Design review of a minibinder against a bacterial SRPBCC domain-containing protein

The binder covered a surface of the SRPBCC domain-containing protein formed by helices, neighbouring loops and a few strand residues. Methionine, proline and aromatic side chains offered nonpolar patches there, with charged and polar groups among them. The 80-residue minibinder approached this surface with a helix and a β-sheet. All structures and binding outcomes here were computed from models of the complex, and none was measured.

Target sequence: MTNETETPKRSTFTFERTYTASLDEVWELWTTKDGIESWWGPEGFSVKVHEVAARPEGLVRYDMIATAPEQIAFMKRAGMPLSSPAQWTFTELTPQRRLAYRHAVDFIPGVTPYTVSTVVEFHPQGKDVRMTVTSDAMHSEEWTQRASAGMQSQLGKLTKRFQR

Starting binder sequence: PRRRRRRLVAIALKPRRNNGTYYFLFVYYEGDGIYFVVYSYDSKTRTLTPNVIKFLLDDDDDDGDSFEKPLRSLVYYFAI

Co-folded model of the target and the binder:
């Protein structure tokens, strides 16, 4: 994807996945409680969704919960809670074609809070759907790599679910 | 594996219930160990208190390698 004439200079990273699934199925992964709970969260975590308002400026509010035994053991040993709140806010929704959301980066001491925007696009290809996920880079290369790896981790949960 | 130049990971964590308390996790590598320092900050009293300090040794009672994967996942969770 090119941000042809109005790219604001902020670099981005993009993932592409192709699924044997209907547009409705893939759309609902991002826009419904059950859909988001089925895949969101990196390896070792799951989510419990409390609110999904699938409209511009609508909130997705959830808890990120350690559920794998080794993740739970690590959290306990580190003295950290097993469950922590998280959220994002939709900014665009064109059903079955495109959605966008933003989330806050407010968890890094010494870094003024800012937002990251993510755009998800869906392209039908016969019985398949090609999905692209494009996110803003974060404030540093290191954190951008962590965000990229985190998205890869949770997208990996979808690979076997939707036979390619 | 290199230990001398491992990056410090610093994350501010706010529990689900907002009671004015925040947790700061600092994770760093020194020698062959991994160190976790958790501070709690009480915004009402403006007091920063170290609550939990855990030291991971290389191998004998806990496998140091067993913490790398869950640490990575925790960092990923904050980044997405």
């Amino acid at each position: 994807m090119t941000n042809e004439t109005e790219t604001p200079k902020r670099s981005t990273f993009t993932f592409e996945r192709t699924y044997t699934a209907s547009l409705d199925e893939v759309w609902e992964l991002w826009t419904t409680k059950d859909g988001i709970e089925s895949w969101w969260g990196p390896e070792g975590f799951s989510v419990k969704v409390h609110e999904v308002a699938a409209r511009p400026e609508g909130l997705v509010r959830y808890d990120m919960i350690a559920t794998a035994p080794e993740q739970i053991a690590f959290m306990k040993r580190a003295g950290m809670p097993l469950s922590s709140p998280a959220q994002w806010t939709f900014t665009e929704l064109t059903p079955q074609r495109r959605l966008a959301y933003r989330h806050a980066v407010d968890f890094i001491p010494g870094v003024t809070p800012y937002t990251v925007s993510t755009v998800v696009e869906f392209h039908p290809q016969g019985k398949d759907v090609r999905m692209t996920v494009t996110s803003d880079a974060m404030h540093s290369e290191e954190w951008t790599q962590r965000a990229s790896a985190g998205m890869q981790s949770q997208l990996g949960k979808l690979t076997k679910r939707f036979q390619r | 594996p290199r230990r001398r130049r491992r990056r410090l990971v610093a994350i501010a964590l706010k529990p689900r219930r907002n009671n004015g308390t925040y947790y700061f996790l600092f994770v760093y590598y020194e020698g062959d160990g991994i160190y976790f320092v958790v501070y709690s900050y009480d915004s009402k009293t403006r007091t920063l208190t170290p609550n939990v300090i855990k030291f991971l040794l290389d191998d004998d009672d806990d496998d140091g390698d067993s913490f790398e994967k869950p640490l990575r996942s925790l960092v990923y969770y904050f980044a997405i």

A script chose the mutations, all in the binder, and each variant was built on and compared with the best design so far.

Variant 1. Ala12Asp + Phe36Leu changed two strand residues: Ala12 touched target Phe107 and shared a backbone hydrogen bond with it, while Phe36 lay against target Phe74 and Ala78. Predicted binding was unchanged, and the starting design was kept. Asp12 preserved the bond, which needs no particular side chain, and reached target Pro109. The smaller Leu36 retained only Phe74, but binder Val38 took up Ala78, possibly compensating.

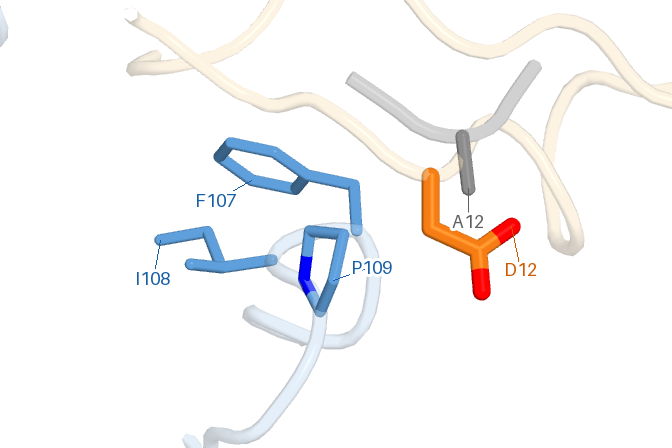
Ala12Asp beside target Phe107, Ile108 and Pro109, with the old side chain gray, the new one orange and target residues blue. Only one of the repeated predictions is pictured each time, with dashes for its possible hydrogen bonds; the description keeps to bonds found in a majority of the models.

Variant 2. In Val9Gln + Pro70Thr, the strand residue Val9 had grazed target Arg146. Pro70, in the helix, had rested on target Gln71 and Phe74, its backbone hydrogen-bonding to Gln71. The modelled interaction got weaker, and the pair was dropped. The binder could not be placed reliably, so no new contacts could be read. Threonine's branched side chain may have suited the helix poorly, but either mutation could have been responsible.

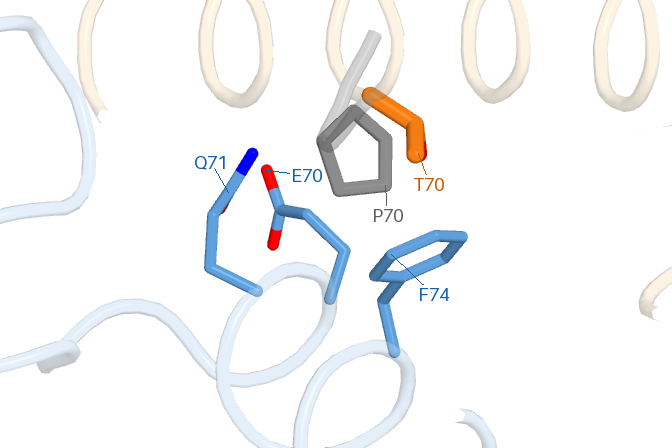
Pro70Thr with target Glu70, Gln71 and Phe74.

Variant 3. Ile11Val + Asp62Gly shortened a strand residue that touched target Phe107 and removed a loop side chain with no stable target partner. Predicted binding stayed about level, so neither was kept. Val11 only brushed target Trp143, and Gly62 remained off the interface. The contact between Ile11 and Phe107 appeared dispensable.

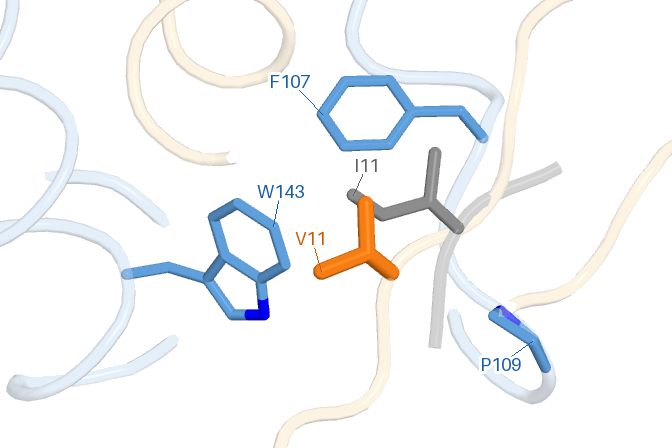
Ile11Val near target Phe107, Pro109 and Trp143.

Variant 4. Val9Met + Ile80Ser replaced the valine skimming target Arg146 and the terminal isoleucine lying on target Gly150. The pair was expected neither to help nor to hurt, and was set aside. Met9 settled against Arg146, and Ser80 hydrogen-bonded to target Gln154. These gains may simply have balanced the loss of isoleucine's nonpolar surface.

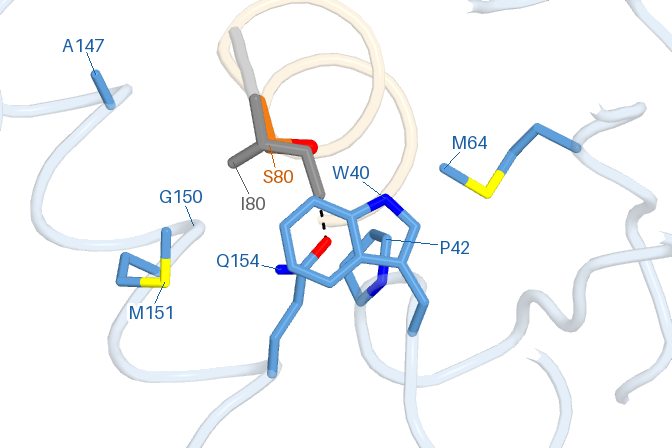
Ile80Ser among target Trp40, Met64, Gly150 and Gln154.

Variant 5. Pro70Ala + Val75Leu altered the helix where Pro70 met target Gln71 and Phe74, and Val75 met target Trp143 and Arg146. Predicted binding was improved, and this became the best design so far. Ala70 kept proline's contacts, while Leu75 leaned on Arg146. The binder shifted, bringing its Leu13 onto target Phe107 and breaking Ala12's backbone bond there. Both new residues favor helices more than those they replaced, a plausible reason, although their contributions were not separated.

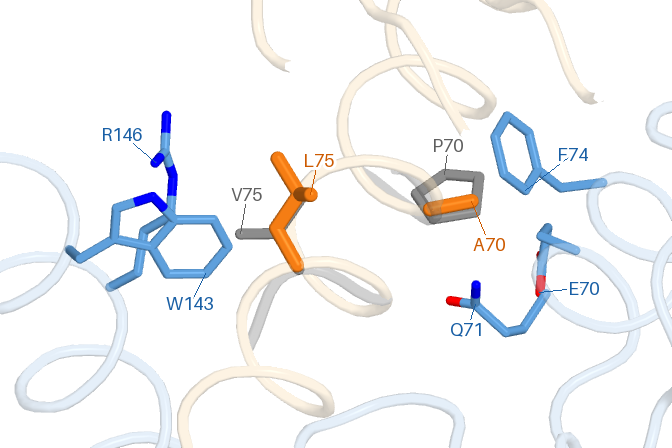
Pro70Ala + Val75Leu with target Gln71, Phe74, Trp143 and Arg146.

Variant 6. Ala70Leu + Leu71Ile changed adjacent helix residues that both touched target Phe74, with Ala70 also bound to target Gln71. The pair was predicted to destabilize the complex greatly and was discarded. No dependable bound arrangement emerged. Leucine may have been too bulky at position 70, or isoleucine's branching near the backbone may have disturbed the helix.

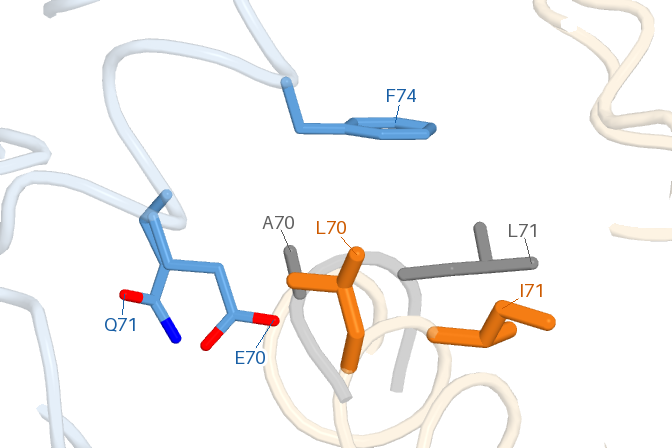
Ala70Leu + Leu71Ile facing target Glu70, Gln71 and Phe74.

Variant 7. Tyr77Met + Phe78Leu removed two aromatic rings from the helix. Tyr77 had contacted target Pro42, Met64 and Ser84, and Phe78 had contacted target Phe107 and Trp143. Predicted binding was essentially unchanged, and the pair was not adopted. Met77 exchanged Ser84 for target Phe45, while Leu78 held only Phe107. Either both sites tolerated other nonpolar side chains, or a gain at one masked a loss at the other.

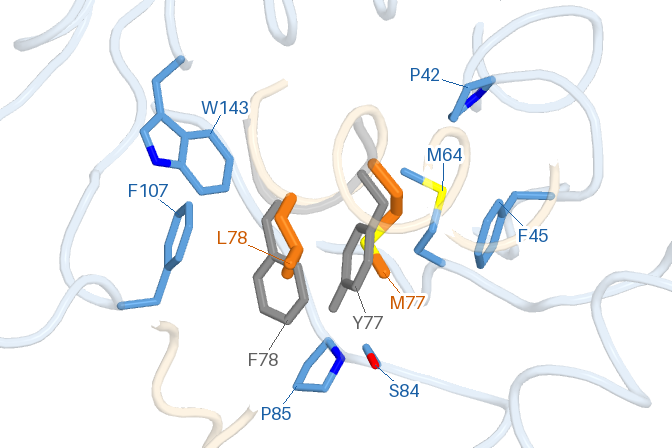
Tyr77Met + Phe78Leu among target Pro42, Phe45, Met64, Phe107 and Trp143.

Variant 8. Tyr23Val + Ala70Asn replaced a strand tyrosine resting on target Pro81 and the alanine beside target Gln71 and Phe74. Predicted binding was reduced, so both were rejected. Asn70 kept alanine's contacts and added a hydrogen bond to the backbone of target Glu70. Val23, however, hardly reached target Met80, and binder Leu74 lost that methionine. The extra polar bond probably could not repay the lost nonpolar contact.

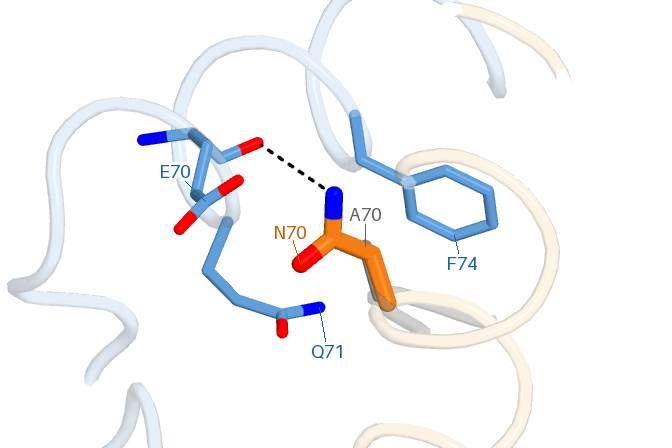
Ala70Asn next to target Glu70, Gln71 and Phe74.

Variant 9. Asn18Asp + Phe67Met changed a loop asparagine that touched target Pro81 and hydrogen-bonded to target Ser83 and Ser84, along with a helix phenylalanine lying against target Phe74 and Arg77. The modelled interaction was about as strong as before, and neither mutation was retained. Asp18 had no lasting contact, suggesting that those hydrogen bonds contributed little. Met67 covered target Ala73 and Phe74, apparently a workable nonpolar substitute.

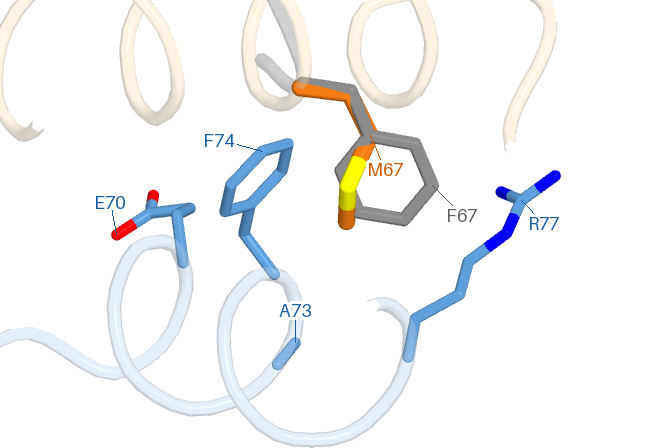
Phe67Met with target Ala73, Phe74 and Arg77.

Variant 10. Asn51His + Tyr77Met combined a change to the strand residue touching target Ala78 with replacement of the tyrosine on target Pro42, Met64 and Ser84. Predicted binding was stronger, and both were carried forward. His51 extended to target Gly79. Flexible Met77 again fitted among Pro42, Phe45 and Met64, and binder Ile80 also reached Met64. Since Met77 had brought no net gain alongside Leu78, either His51 helped here or Leu78 had hidden a benefit.

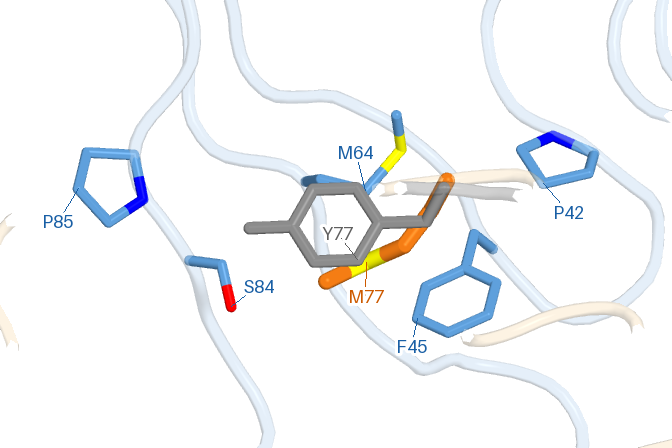
Tyr77Met among target Pro42, Phe45, Met64 and Ser84.

Variant 11. Ser73Asn + Tyr76Glu acted on the helix. Ser73 had touched target Phe45 and hydrogen-bonded to the backbone of target Glu43, while Tyr76 had spanned target Pro42, Arg146, Ala149 and Gly150. The pair was predicted to stabilize the complex and joined the best design so far. Asn73 kept the Glu43 bond and added one to target Gln71, its amide bridging a loop and a helix. Glu76 covered the same residues as tyrosine. Its charge may have complemented Arg146, although no salt bridge was seen.

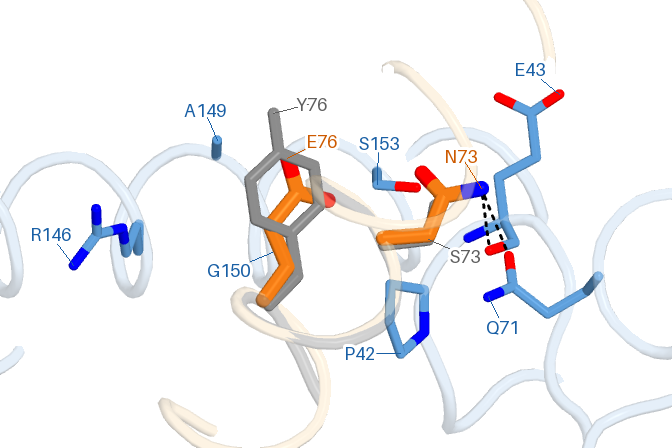
Ser73Asn + Tyr76Glu with target Pro42, Glu43, Gln71, Arg146 and Gly150.

Variant 12. Phe67Met + Asn73Arg replaced the ring against target Phe74 and Arg77 and the amide linking target Glu43 and Gln71. The modelled interaction got much weaker, and the variant was abandoned. Arg73 formed a salt bridge with target Glu70 but lost asparagine's hydrogen bonds, and Met67 touched only Phe74. The binder moved, pulling its Leu13 off target Phe107 and Trp143. Because Met67 had been tolerated earlier, the long arginine was the likelier cause.

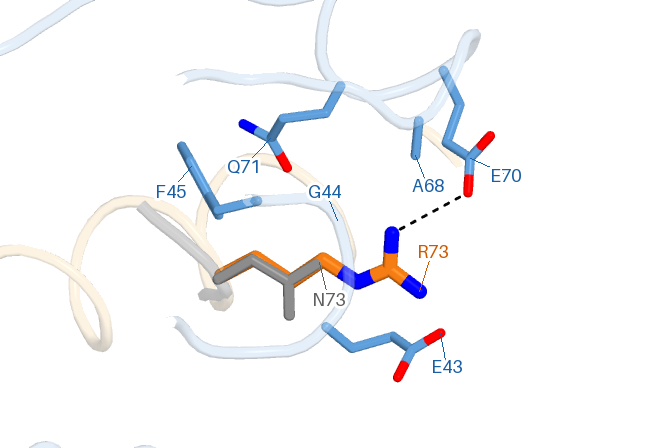
Asn73Arg near target Glu43, Glu70 and Gln71.

Variant 13. Leu25Val + Gly33His involved two strand positions: Leu25 made only glancing contact with target Met80, and Gly33 had no regular target partner. The mutations were expected to help and were both kept. Neither new residue touched the target consistently, although binder Tyr23 regained target Pro81 and binder Phe67 reached target Ala73. Direct contacts at the mutated sites did not explain the gain. Both replacements suit strands better, so a firmer sheet was one possibility.

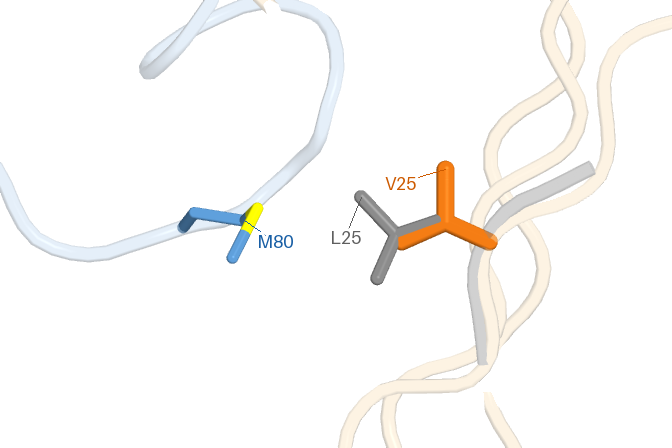
Leu25Val near target Met80.

Variant 14. Pro15Met + Arg16Lys changed a loop in which Pro15 had no steady partner, while Arg16 touched target Gln87 and formed a salt bridge with target Asp106. Predicted binding fell sharply, so the pair was not kept. Met15 merely brushed target Pro81 and Ser84. Lys16 still touched Asp106, but without the salt bridge. Lysine may have lacked the reach of arginine's broad charged group, and removing proline may have loosened the loop.

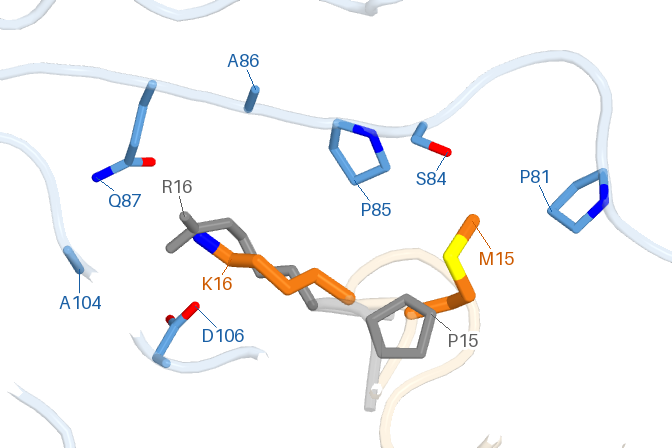
Pro15Met + Arg16Lys with target Pro81, Ser84, Gln87 and Asp106.

Variant 15. Ile11Phe + Val38Ile enlarged two strand residues. Ile11 had skimmed target Trp143 and Arg146, and Val38 had sat against target Ala78 and Met80. Predicted binding was weaker, and the previous design stood. Phe11 only grazed Arg146, Ile38 lost Met80, and binder Tyr23 and His51 lost target Pro81 and Arg77, respectively. The added bulk may have unsettled the sheet's fit.

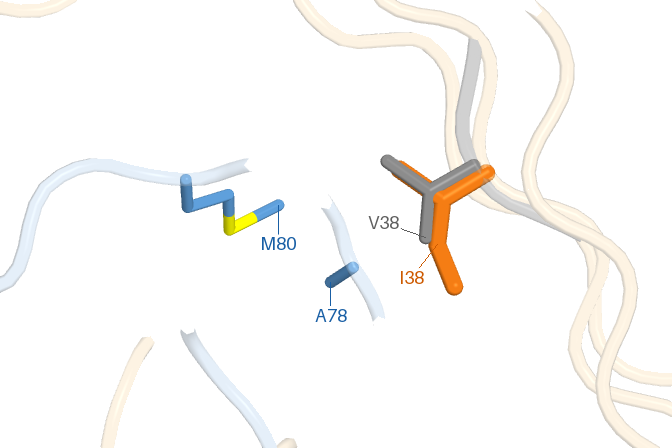
Val38Ile beside target Ala78 and Met80.

Variant 16. Phe67Thr + Phe78Leu replaced the helix phenylalanine covering target Ala73, Phe74 and Arg77 and the one touching target Phe107. The pair was expected to hurt considerably and was dropped. Thr67 reached only Phe74, while Leu78 kept Phe107. Binder Leu13 left Phe107 and target Trp143, and Lys14 lost its backbone bond to Phe107. With Leu78 tolerated earlier, suspicion fell on threonine, which was probably too small and polar for a site that had accepted methionine.

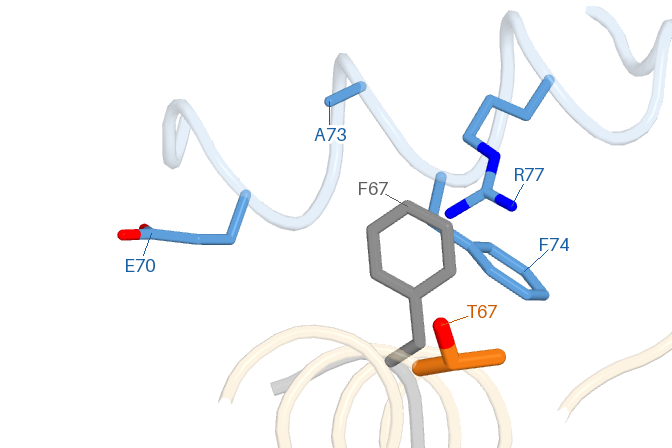
Phe67Thr with target Ala73, Phe74 and Arg77.

Variant 17. Leu13Phe + Leu71Phe put rings in place of the strand leucine against target Phe107 and Trp143 and the helix leucine against target Phe74. Predicted binding was greatly reduced, and neither was adopted. Phe71 kept Phe74, but Phe13 lay on target Met80 instead, and binder Arg16 lost its salt bridge to target Asp106. A ring at position 13 may have fitted poorly and displaced the following loop, though Phe71 could also have contributed.

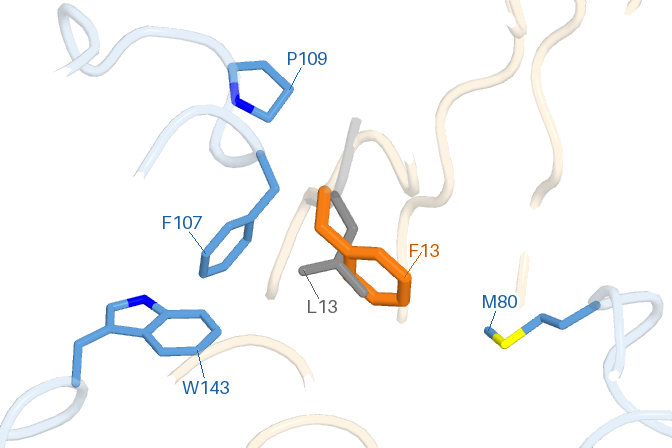
Leu13Phe among target Met80, Phe107, Pro109 and Trp143.

Variant 18. Ile53Leu + Glu76Gly changed a strand residue touching target Arg77 and the helix glutamate spanning target Pro42, Arg146, Ala149 and Gly150. The modelled interaction became far weaker, and the variant was rejected. Leu53 added target Phe74 and Ala78, but Gly76 scarcely touched the target, and binder Leu13 and Lys14 lost their hold on target Phe107. Glycine probably left a gap and made the helix less stable, although it was not tested alone.

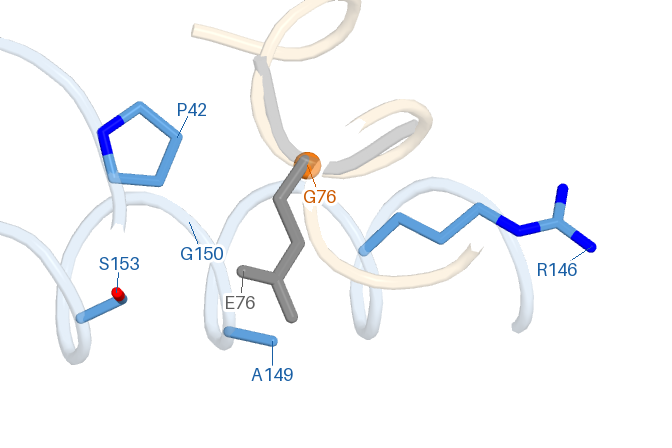
Glu76Gly facing target Pro42, Arg146, Ala149 and Gly150.

The best design overall was variant 13, carrying Leu25Val + Gly33His + Asn51His + Pro70Ala + Ser73Asn + Val75Leu + Tyr76Glu + Tyr77Met. Its predicted binding was far stronger than that of the starting design, and its interface was modelled with confidence.

Final binder sequence: PRRRRRRLVAIALKPRRNNGTYYFVFVYYEGDHIYFVVYSYDSKTRTLTPHVIKFLLDDDDDDGDSFEKALRNLLEMFAI

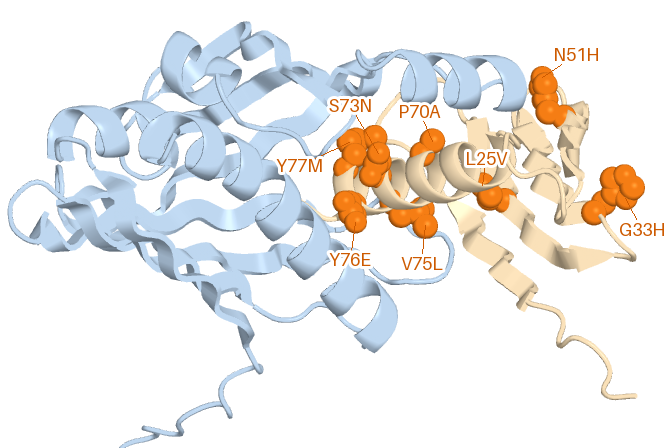
The whole final complex, with the target pale blue, the binder pale orange and side chains that differ from the start as orange spheres.

Because mutations came in pairs, preferences at single positions remained inferences. Along the binder helix, the predictions favored a large nonpolar residue at 67, a small alanine at 70 and leucine at 71, all around target Phe74. They favored asparagine at 73, bridging target Glu43 and Gln71, and leucine at 75 against target Trp143 and Arg146. Position 76 appeared to need a side chain long enough to cover target Pro42 and Arg146, with glutamate in the best design. Met77 and Leu74 supplied nonpolar contact around target Phe45.

Outside the helix, the predictions favored keeping binder Leu13 against target Phe107 and Trp143, the Lys14 backbone bond to Phe107, and Pro15 followed by Arg16 paired with target Asp106. Binder Tyr23, Val38 and His51 covered the target stretch from Arg77 to Pro81. The changes to avoid, each seen in a pair with weaker predicted binding, included threonine at 67, residues larger than alanine in place of Ala70, arginine at 73, glycine at 76, lysine at 16 and extra bulk at 13 or 38. On this surface, the predictions favored a close nonpolar fit supported by well-placed polar bonds, and a new hydrogen bond or salt bridge did not by itself ensure a gain.